The target was a DUF4258 domain-containing protein from Planctomycetia.

Target sequence: MLFTQICWDLDDDPHGNVQHIADHDVSKEEVEEVLGHPEGIERSRSSGLLIAFGETTTGRLLAVVYEKIDDLCVYPVTAYEVE

Starting antibody Fv, with VH and VL each numbered sequentially: VH: EVQLVESGGGLVQPGGSLRLSCAASGFSVSDDNMHWVRQAPGKGLEWVASITLFEGSISYADSVKGRFTISADTSKNTAYLQMNSLRAEDTAVYYCARTGIYGDSDDDDGGYWGQGTLVTVSS VL: DIQMTQSPSSLSASVGDRVTITCRASQSRSILVAWYQQKPGKAPKLLIYSNSNLASGVPSRFSGSRSGTDFTLTISSLQPEDFATYYCQQTLSAPYTFGQGTKVEIK

Folding the sequences together gives this model.
């Protein structure tokens, strides 16, 4: 594991990452699948955020945009299915 | 403003070695995925090797594994391809490239390529 | 390893035609595909990344799409400057394999 913790805002926070990601029809569990076993990682040149790509167990290819909070913790910023 | 300049190509005997350089400007090689792609005369594109410094990842095409080594020197902002045990089928123009990235709508989305350096492996 | 089988190998079309080029991935899974244009003596130029995203500065007549394992580059109205060879590439994870290329000739 490249990290030990994924930092989630409260599930019902209307401004938190859980709700933002859910607006893209992506669950916390799907984000955790991708971040646990990413197939490819890119870095945004404008924001410095990281982008992990991976296929969920249900066959969805997701892009998970995240930032490293520290050496062991990441914060998912957004996620969406690659069409 | 982003620029990639390859150098180090030339004529070499089979079994010989060359080191290619890809000098980058307008971005840091430590922040990106860097690639070598080759094109034999009159043929299509073939991916050769990639390095991702921020992830510590290196990968090679099967056709070059064990013979080629990709590396980078962040102090010179330069990527390298060390080519050993060269064969006639390694004759190609070698491009270095920075890939585009998904989801970065406000940035240049990448896809920058150098103009290539020719490697000819001939007895 | 994922192979990209590109078709057709060449085509001729008239200015104004709609042109489609297809790459088929060898594995039944979702992947990332990029499309490149290459003119003789020049380095490739990125057109489409991550299946459907138009690269900066590329005319809107170019588009990319996916259906299952088939990935398609479409030129909605072919222009004289679109004479070139086009390549697809799998860009999700190594090996980042290319299709064989499609040469587009203008009638």
């Amino acid at each position: 594991m490249l990290f030990t913790q994924i930092c989630w805002d409260l599930d019902d926070d209307p401004h938190g990452n859980v709700q933002h990601i859910a607006d893209h029809d992506v669950s916390k569990e799907e984000v955790e699948e991708v971040l646990g076993h990413p197939e490819g990682i890119e870095r945004s040149r404008s924001s410095g955020l990281l982008i992990a790509f991976g296929e969920t167990t249900t066959g969805r290819l997701l892009a998970v945009v995240y930032e490293k909070i520290d050496d062991l913790c990441v914060y998912p910023v957004t996620a969406y299915e690659v069409e | 403003e982003v620029q990639l300049v390859e150098s180090g190509g030339g004529l070499v005997q089979p079994g010989g070695s060359l080191r290619l350089s890809c000098a980058a400007s307008g971005f840091s090689v430590s922040d990106d995925n860097m690639h070598w792609v080759r094109q034999a005369p009159g043929k299509g594109l073939e991916w050769v090797a990639s390095i991702t410094l921020f992830e510590g990842s290196i990968s090679y095409a099967d056709s070059v594994k064990g013979r080629f080594t990709i590396s980078a020197d962040t102090s010179k902002n330069t990527a390298y391809l060390q080519m050993n045990s060269l064969r006639a089928e390694d004759t190609a123009v070698y491009y270095c490239a920075r890939t585009g990235i998904y989801g970065d709508s406000d940035d240049d989305d990448g896809g920058y390529w150098g103009q290539g350096t020719l490697v000819t492996v001939s007895s | 390893d994922i192979q990209m089988t590109q078709s057709p190998s060449s085509l001729s079309a008239s200015v104004g035609d709609r042109v489609t080029i297809t790459c088929r991935a060898s594995q039944s899974r979702s992947i990332l595909v990029a499309w490149y244009q290459q003119k003789p003596g020049k380095a490739p130029k990125l057109l489409i990344y991550s299946n459907s995203n138009l690269a900066s500065g590329v005319p809107s007549r170019f588009s990319g799409s996916r259906s299952g394992t088939d990935f398609t580059l479409t030129i909605s109205s072919l222009q004289p400057e679109d004479f070139a060879t086009y390549y697809c590439q799998q860009t999700l994870s190594a090996p980042y394999t290319f299709g064989q290329g499609t040469k587009v000739e203008i009638k």

All structures and binding effects here are model predictions, and experiments might show something different.

## Mutant 1: VL L92F

With VL L92F, predicted binding was far weaker than for the start, which remained the working design. This CDR-L3 leucine had rested against target E39, F53 and L61. With phenylalanine, no reliable binding pose emerged, so there were no new contacts to inspect. The larger, rigid ring probably did not fit where leucine had.

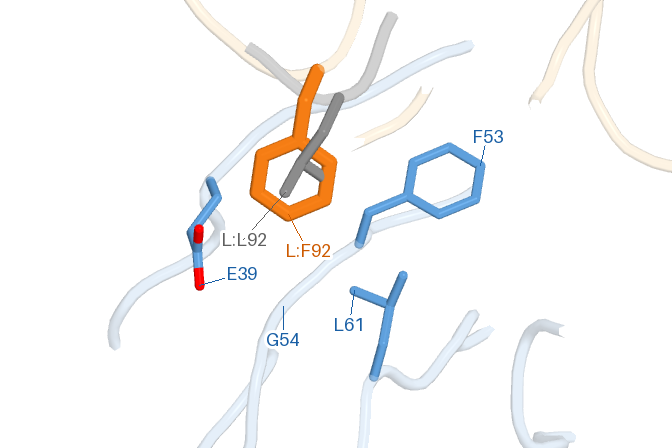
VL L92F is shown with the old side chain in gray, the new one in orange, and target E39, F53, G54 and L61 in blue. Each close-up shows one of several predicted models, with close polar atoms joined by dashes; the text follows the consensus of the predictions, so the two can differ.

## Mutant 2: VH G110Y

Computed binding went down with VH G110Y. The CDR-H3 glycine had only grazed target R45, and tyrosine found no lasting contact. In the same loop, VH Y102 lost its contacts with target A63 and Y80, suggesting that the added bulk disturbed the loop.

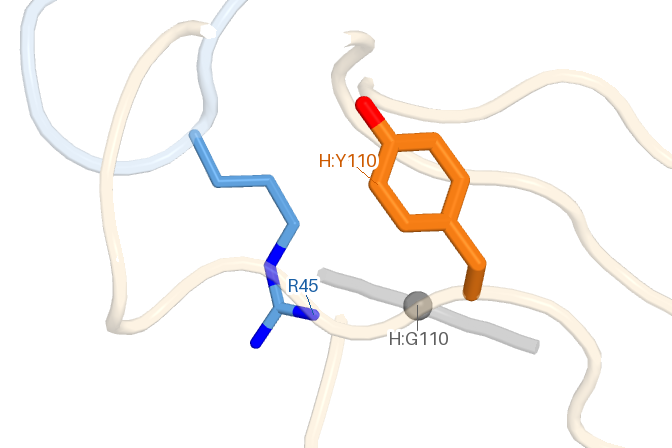
VH G110Y is shown with target R45.

## Mutant 3: VH D31L

VH D31L left predicted binding about the same and was not kept. In CDR-H1, aspartate had formed a salt bridge with target R43, whereas leucine lay against that arginine. Arginine has a hydrocarbon stem as well as a charged tip, so nonpolar contact may have made up for the lost charge pair.

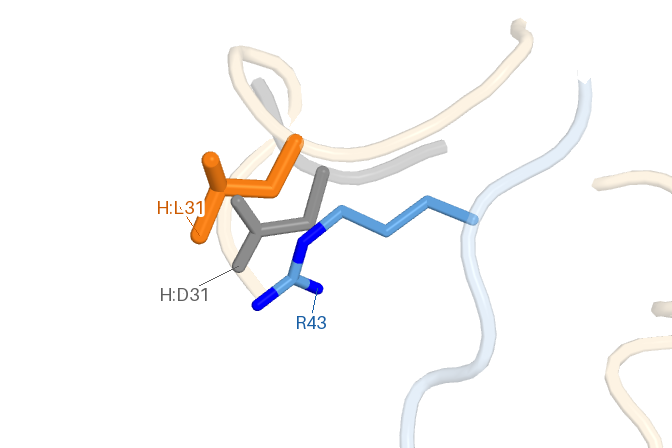
VH D31L appears beside target R43.

## Mutant 4: VL R29T

The VL R29T mutant was predicted to bind more weakly. The CDR-L1 arginine had made a salt bridge with target E39 and leaned on target E55. Threonine merely brushed E55, and VL L92 lost contact with target L61. This acidic patch seemed to suit a long, positive side chain better than a short, neutral one.

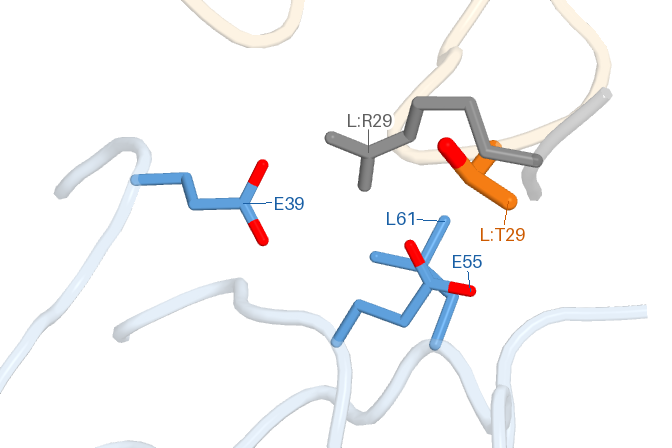
VL R29T is drawn with target E39, E55 and L61.

## Mutant 5: VH D108E

Computed binding hardly moved with VH D108E, so the working design kept aspartate. Both acids sat at the fringe of target R45, and the longer one gained nothing at this CDR-H3 position. VH Y102 again lost target A63 and Y80, which suggested that this loss alone had not caused the decline in mutant 2.

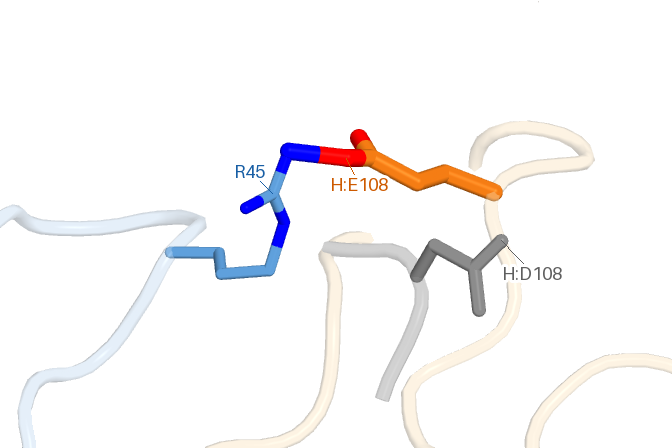
VH D108E is shown with target R45, with the old binder overlaid on the new pose.

## Mutant 6: VH Y102L

VH Y102L was predicted to bind about as tightly as the working design and was set aside. The CDR-H3 tyrosine had touched target F53, A63, Y80 and V82, while leucine touched I51 and F53. VH I101 also lost contact with target R45. This largely hydrophobic surface apparently accepted either an aromatic or an aliphatic partner.

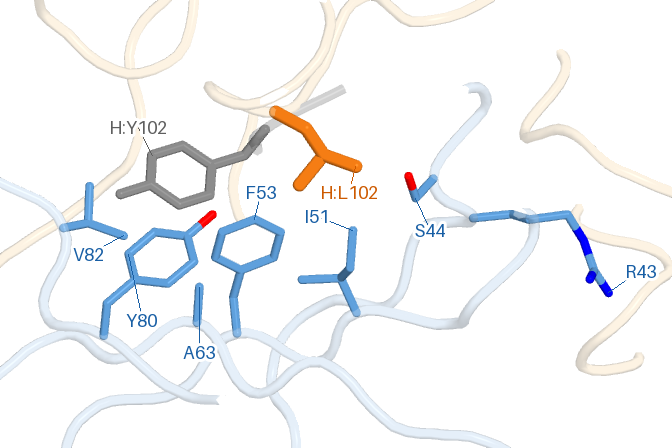
VH Y102L appears with target residues including I51, F53, A63, Y80 and V82.

## Mutant 7: VH I101L

Predicted binding was essentially unchanged by VH I101L, which was not adopted. Isoleucine in CDR-H3 had lain along target E42, S44 and R45, but leucine only skimmed E42. VH N33 lost its hydrogen bond to target E42, and VH Y102 lost contact with target A63. The contacts did not explain why these losses were tolerated.

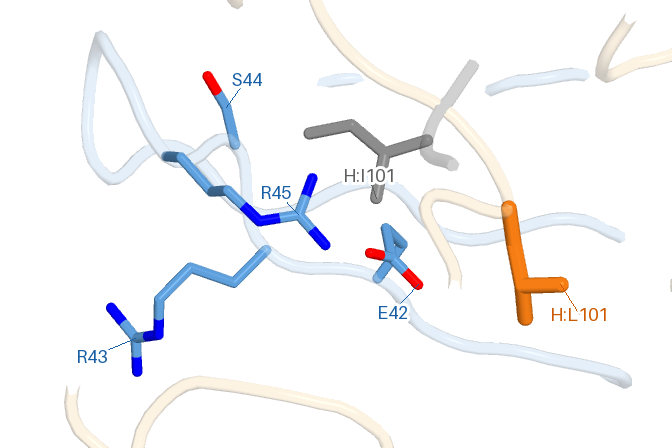
VH I101L is shown with target E42, R43, S44 and R45.

## Mutant 8: VL L32W

Computed binding went down sharply with VL L32W. The CDR-L1 leucine had nestled against target F53, L61 and V82, and the tryptophan mutant could not be placed on the target with confidence. As at VL 92, a large aromatic ring probably crowded the surface around target F53 and L61, despite being hydrophobic itself.

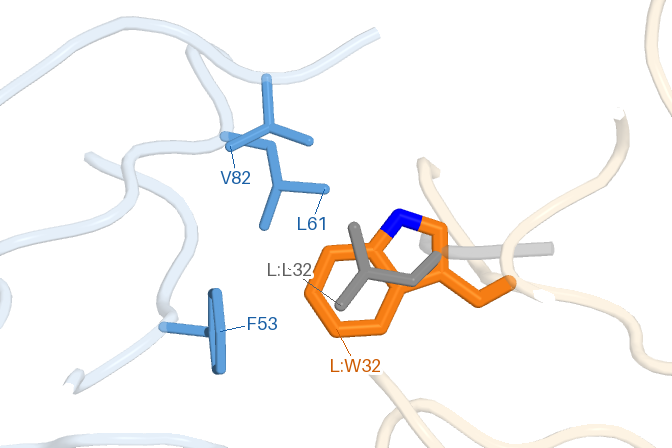
VL L32W is drawn with target F53, L61 and V82.

## Mutant 9: VL S30P

With VL S30P, predicted binding was stronger, and this mutant became the working design. Serine in CDR-L1 had touched target L61, while proline touched both L61 and E55. Its neighbor VL R29 gained a salt bridge with target E55, although VL L92 lost contact with target F53. Proline restricts the backbone, and may have held the loop so that the arginine could reach both glutamates.

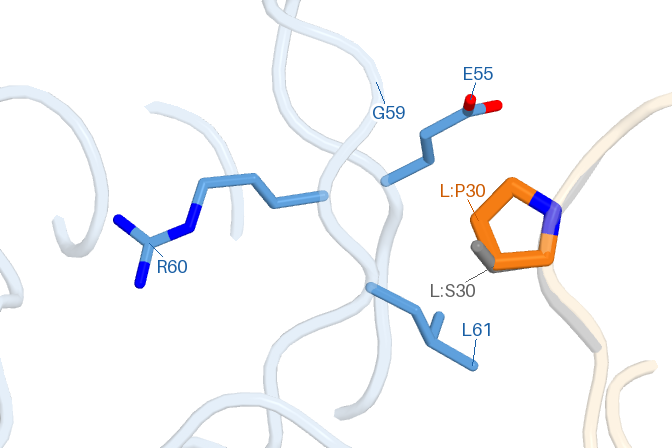
VL S30P appears with target E55, G59, R60 and L61.

## Mutant 10: VH G100F

VH G100F was predicted to bind more weakly than the new working design. Like the CDR-H3 glycine, phenylalanine scarcely reached target E42. VH N33 lost its hydrogen bond to E42, while VH Y102 gained one through its backbone and VL L92 regained target F53. These mixed changes gave no clear explanation, though the loop may have needed glycine's small size or flexibility.

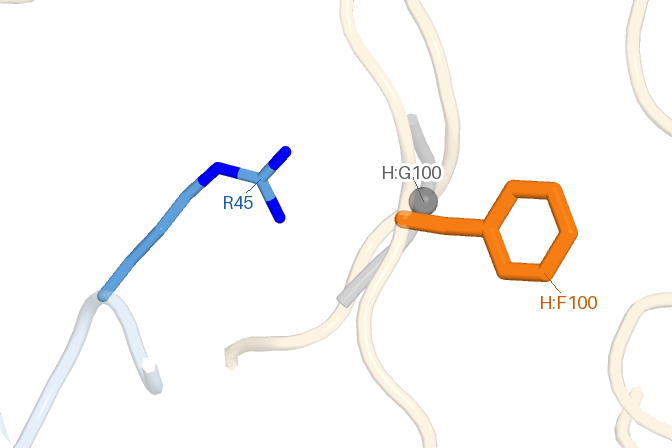
VH G100F is shown with target R45.

## Mutant 11: VH T99N

Computed binding went up with VH T99N, which joined VL S30P in the working design. Asparagine kept this CDR-H3 position's backbone hydrogen bond to target R45 but gave up threonine's contact with target E42.

Elsewhere, new hydrogen bonds linked the VH Y102 backbone to target E42, and VH D104 to the backbone of target R45. VL L92 recovered target F53, while VH N33 lost its bond to target E42. The benefit was probably indirect, arising from how the loop settled on the target.

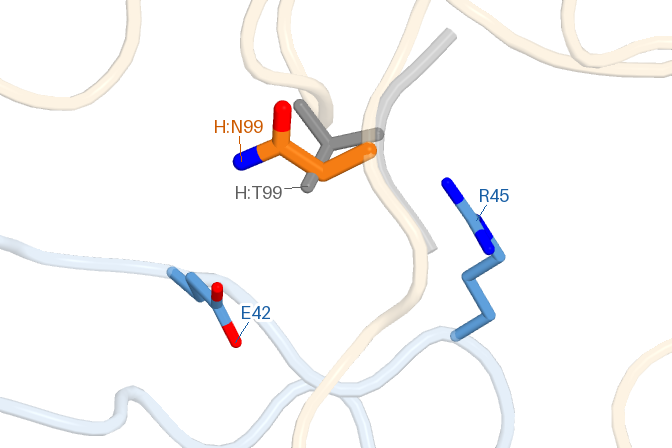
VH T99N is drawn with target E42 and R45.

## Mutant 12: VH E55M

VH E55M made predicted binding weaker. Methionine kept the CDR-H2 glutamate's contact with target I41 and added target M1. VH N99 gained a hydrogen bond to target E42, VH Y102 reached target Y80, and the VH D108 backbone bonded to target R45. These gains did not account for the decline, so more contacts were no guarantee of a better prediction.

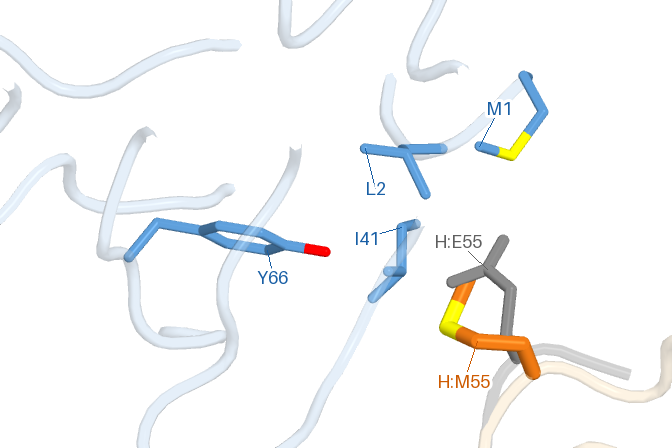
VH E55M appears with target M1, L2, I41 and Y66.

## Mutant 13: VH L53P

The VH L53P mutant was predicted to bind more weakly. Neither residue made a persistent target contact, and the only gain was VH D108 resting on target R45. Proline may have distorted CDR-H2 beside VH F54, which did touch the target, but the contacts did not show this.

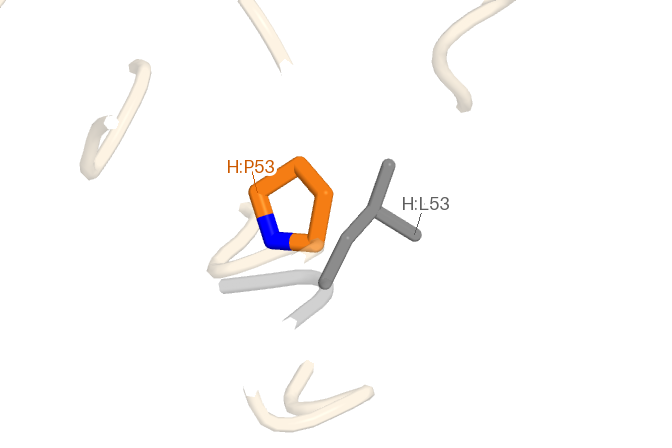
VH L53P is shown with no target residue close enough to draw.

## Mutant 14: VH G103P

Predicted binding became much weaker with VH G103P. Glycine had made no stable target contact, and proline only grazed target Y80. Both CDR-H3 neighbors suffered: VH Y102 lost target A63 and its backbone hydrogen bond to target E42, and VH D104 lost its bond to the backbone of target R45. Proline probably ruled out a loop shape that glycine allowed.

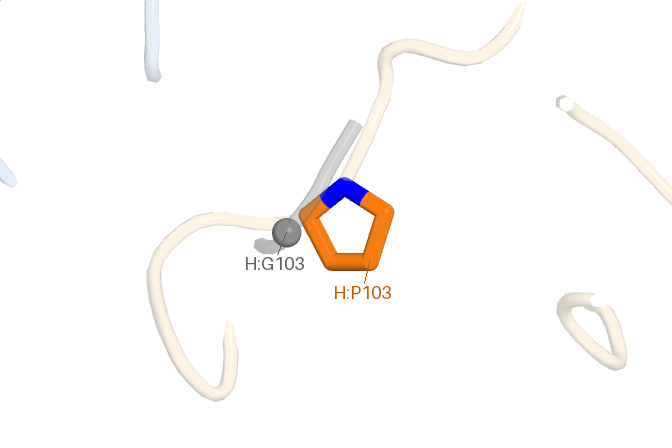
VH G103P appears with no target residue within drawing range.

## Mutant 15: VH G100F

When VH G100F was tried with VH N99 in place, computed binding went down steeply. Glycine had lightly touched target E42 and R45, whereas phenylalanine held no steady contact. VH N99 lost its backbone hydrogen bond to target R45, VH I101 lost contact with that arginine, and VH Y102 left target F53. New contacts from VH I101 to target F53 and VL L32 to target V82 apparently could not compensate. The ring likely displaced CDR-H3.

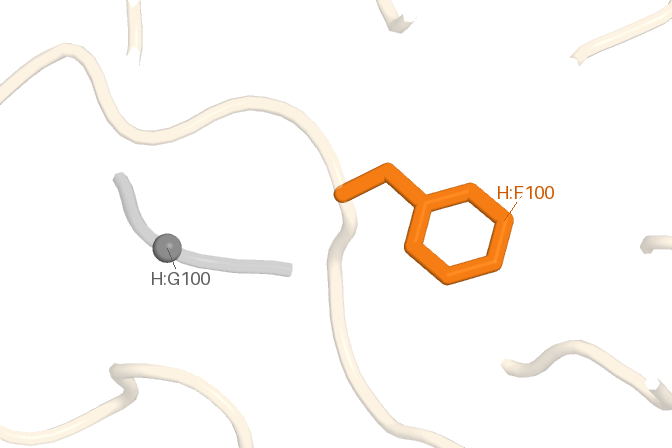
VH G100F is shown with the old binder overlaid on the new pose and no target residue near enough to draw.

## The final design and the target's preferences

The best design carried VL S30P and VH T99N, and was predicted to bind far more tightly than the start, with a confidently modelled interface.

Final sequence: VH: EVQLVESGGGLVQPGGSLRLSCAASGFSVSDDNMHWVRQAPGKGLEWVASITLFEGSISYADSVKGRFTISADTSKNTAYLQMNSLRAEDTAVYYCARNGIYGDSDDDDGGYWGQGTLVTVSS VL: DIQMTQSPSSLSASVGDRVTITCRASQSRPILVAWYQQKPGKAPKLLIYSNSNLASGVPSRFSGSRSGTDFTLTISSLQPEDFATYYCQQTLSAPYTFGQGTKVEIK

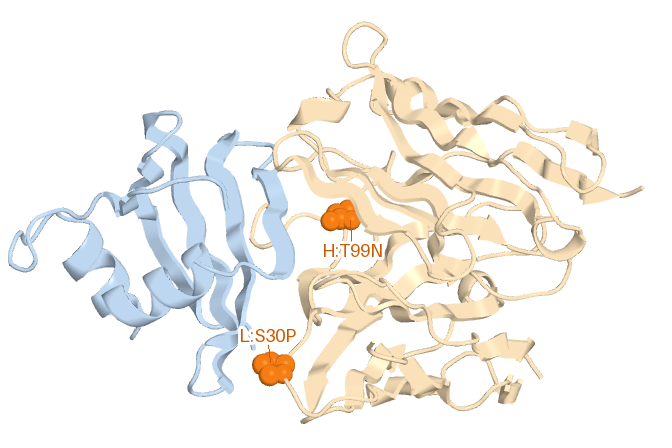
The whole final complex is shown with the target in pale blue, the binder in pale orange, and side chains that differ from the start as orange spheres.

Along target I41 to S46, the predictions favored a largely polar VH surface. VH D31 and D32 paired with target R43 and R45, though leucine served about as well at VH 31. VH N33, D104 and the backbones of N99 and Y102 supplied hydrogen bonds, with asparagine preferred over threonine at VH 99. VH F54 and I101 added nonpolar contact, and glutamate was preferred over methionine at VH 55.

Around target F53 and L61, the predictions favored medium-sized hydrophobic side chains at VL 32 and 92, and accepted tyrosine or leucine at VH 102. Target E39 and E55 were best matched by the long, positive VL R29, with proline beside it at VL 30.

The predictions argued against large aromatic rings at VL 32 and 92 or in place of VH G100 and G110, and against proline at VH 53 and 103. The tested CDR-H3 glycines appeared worth keeping even though they had little contact with the target themselves.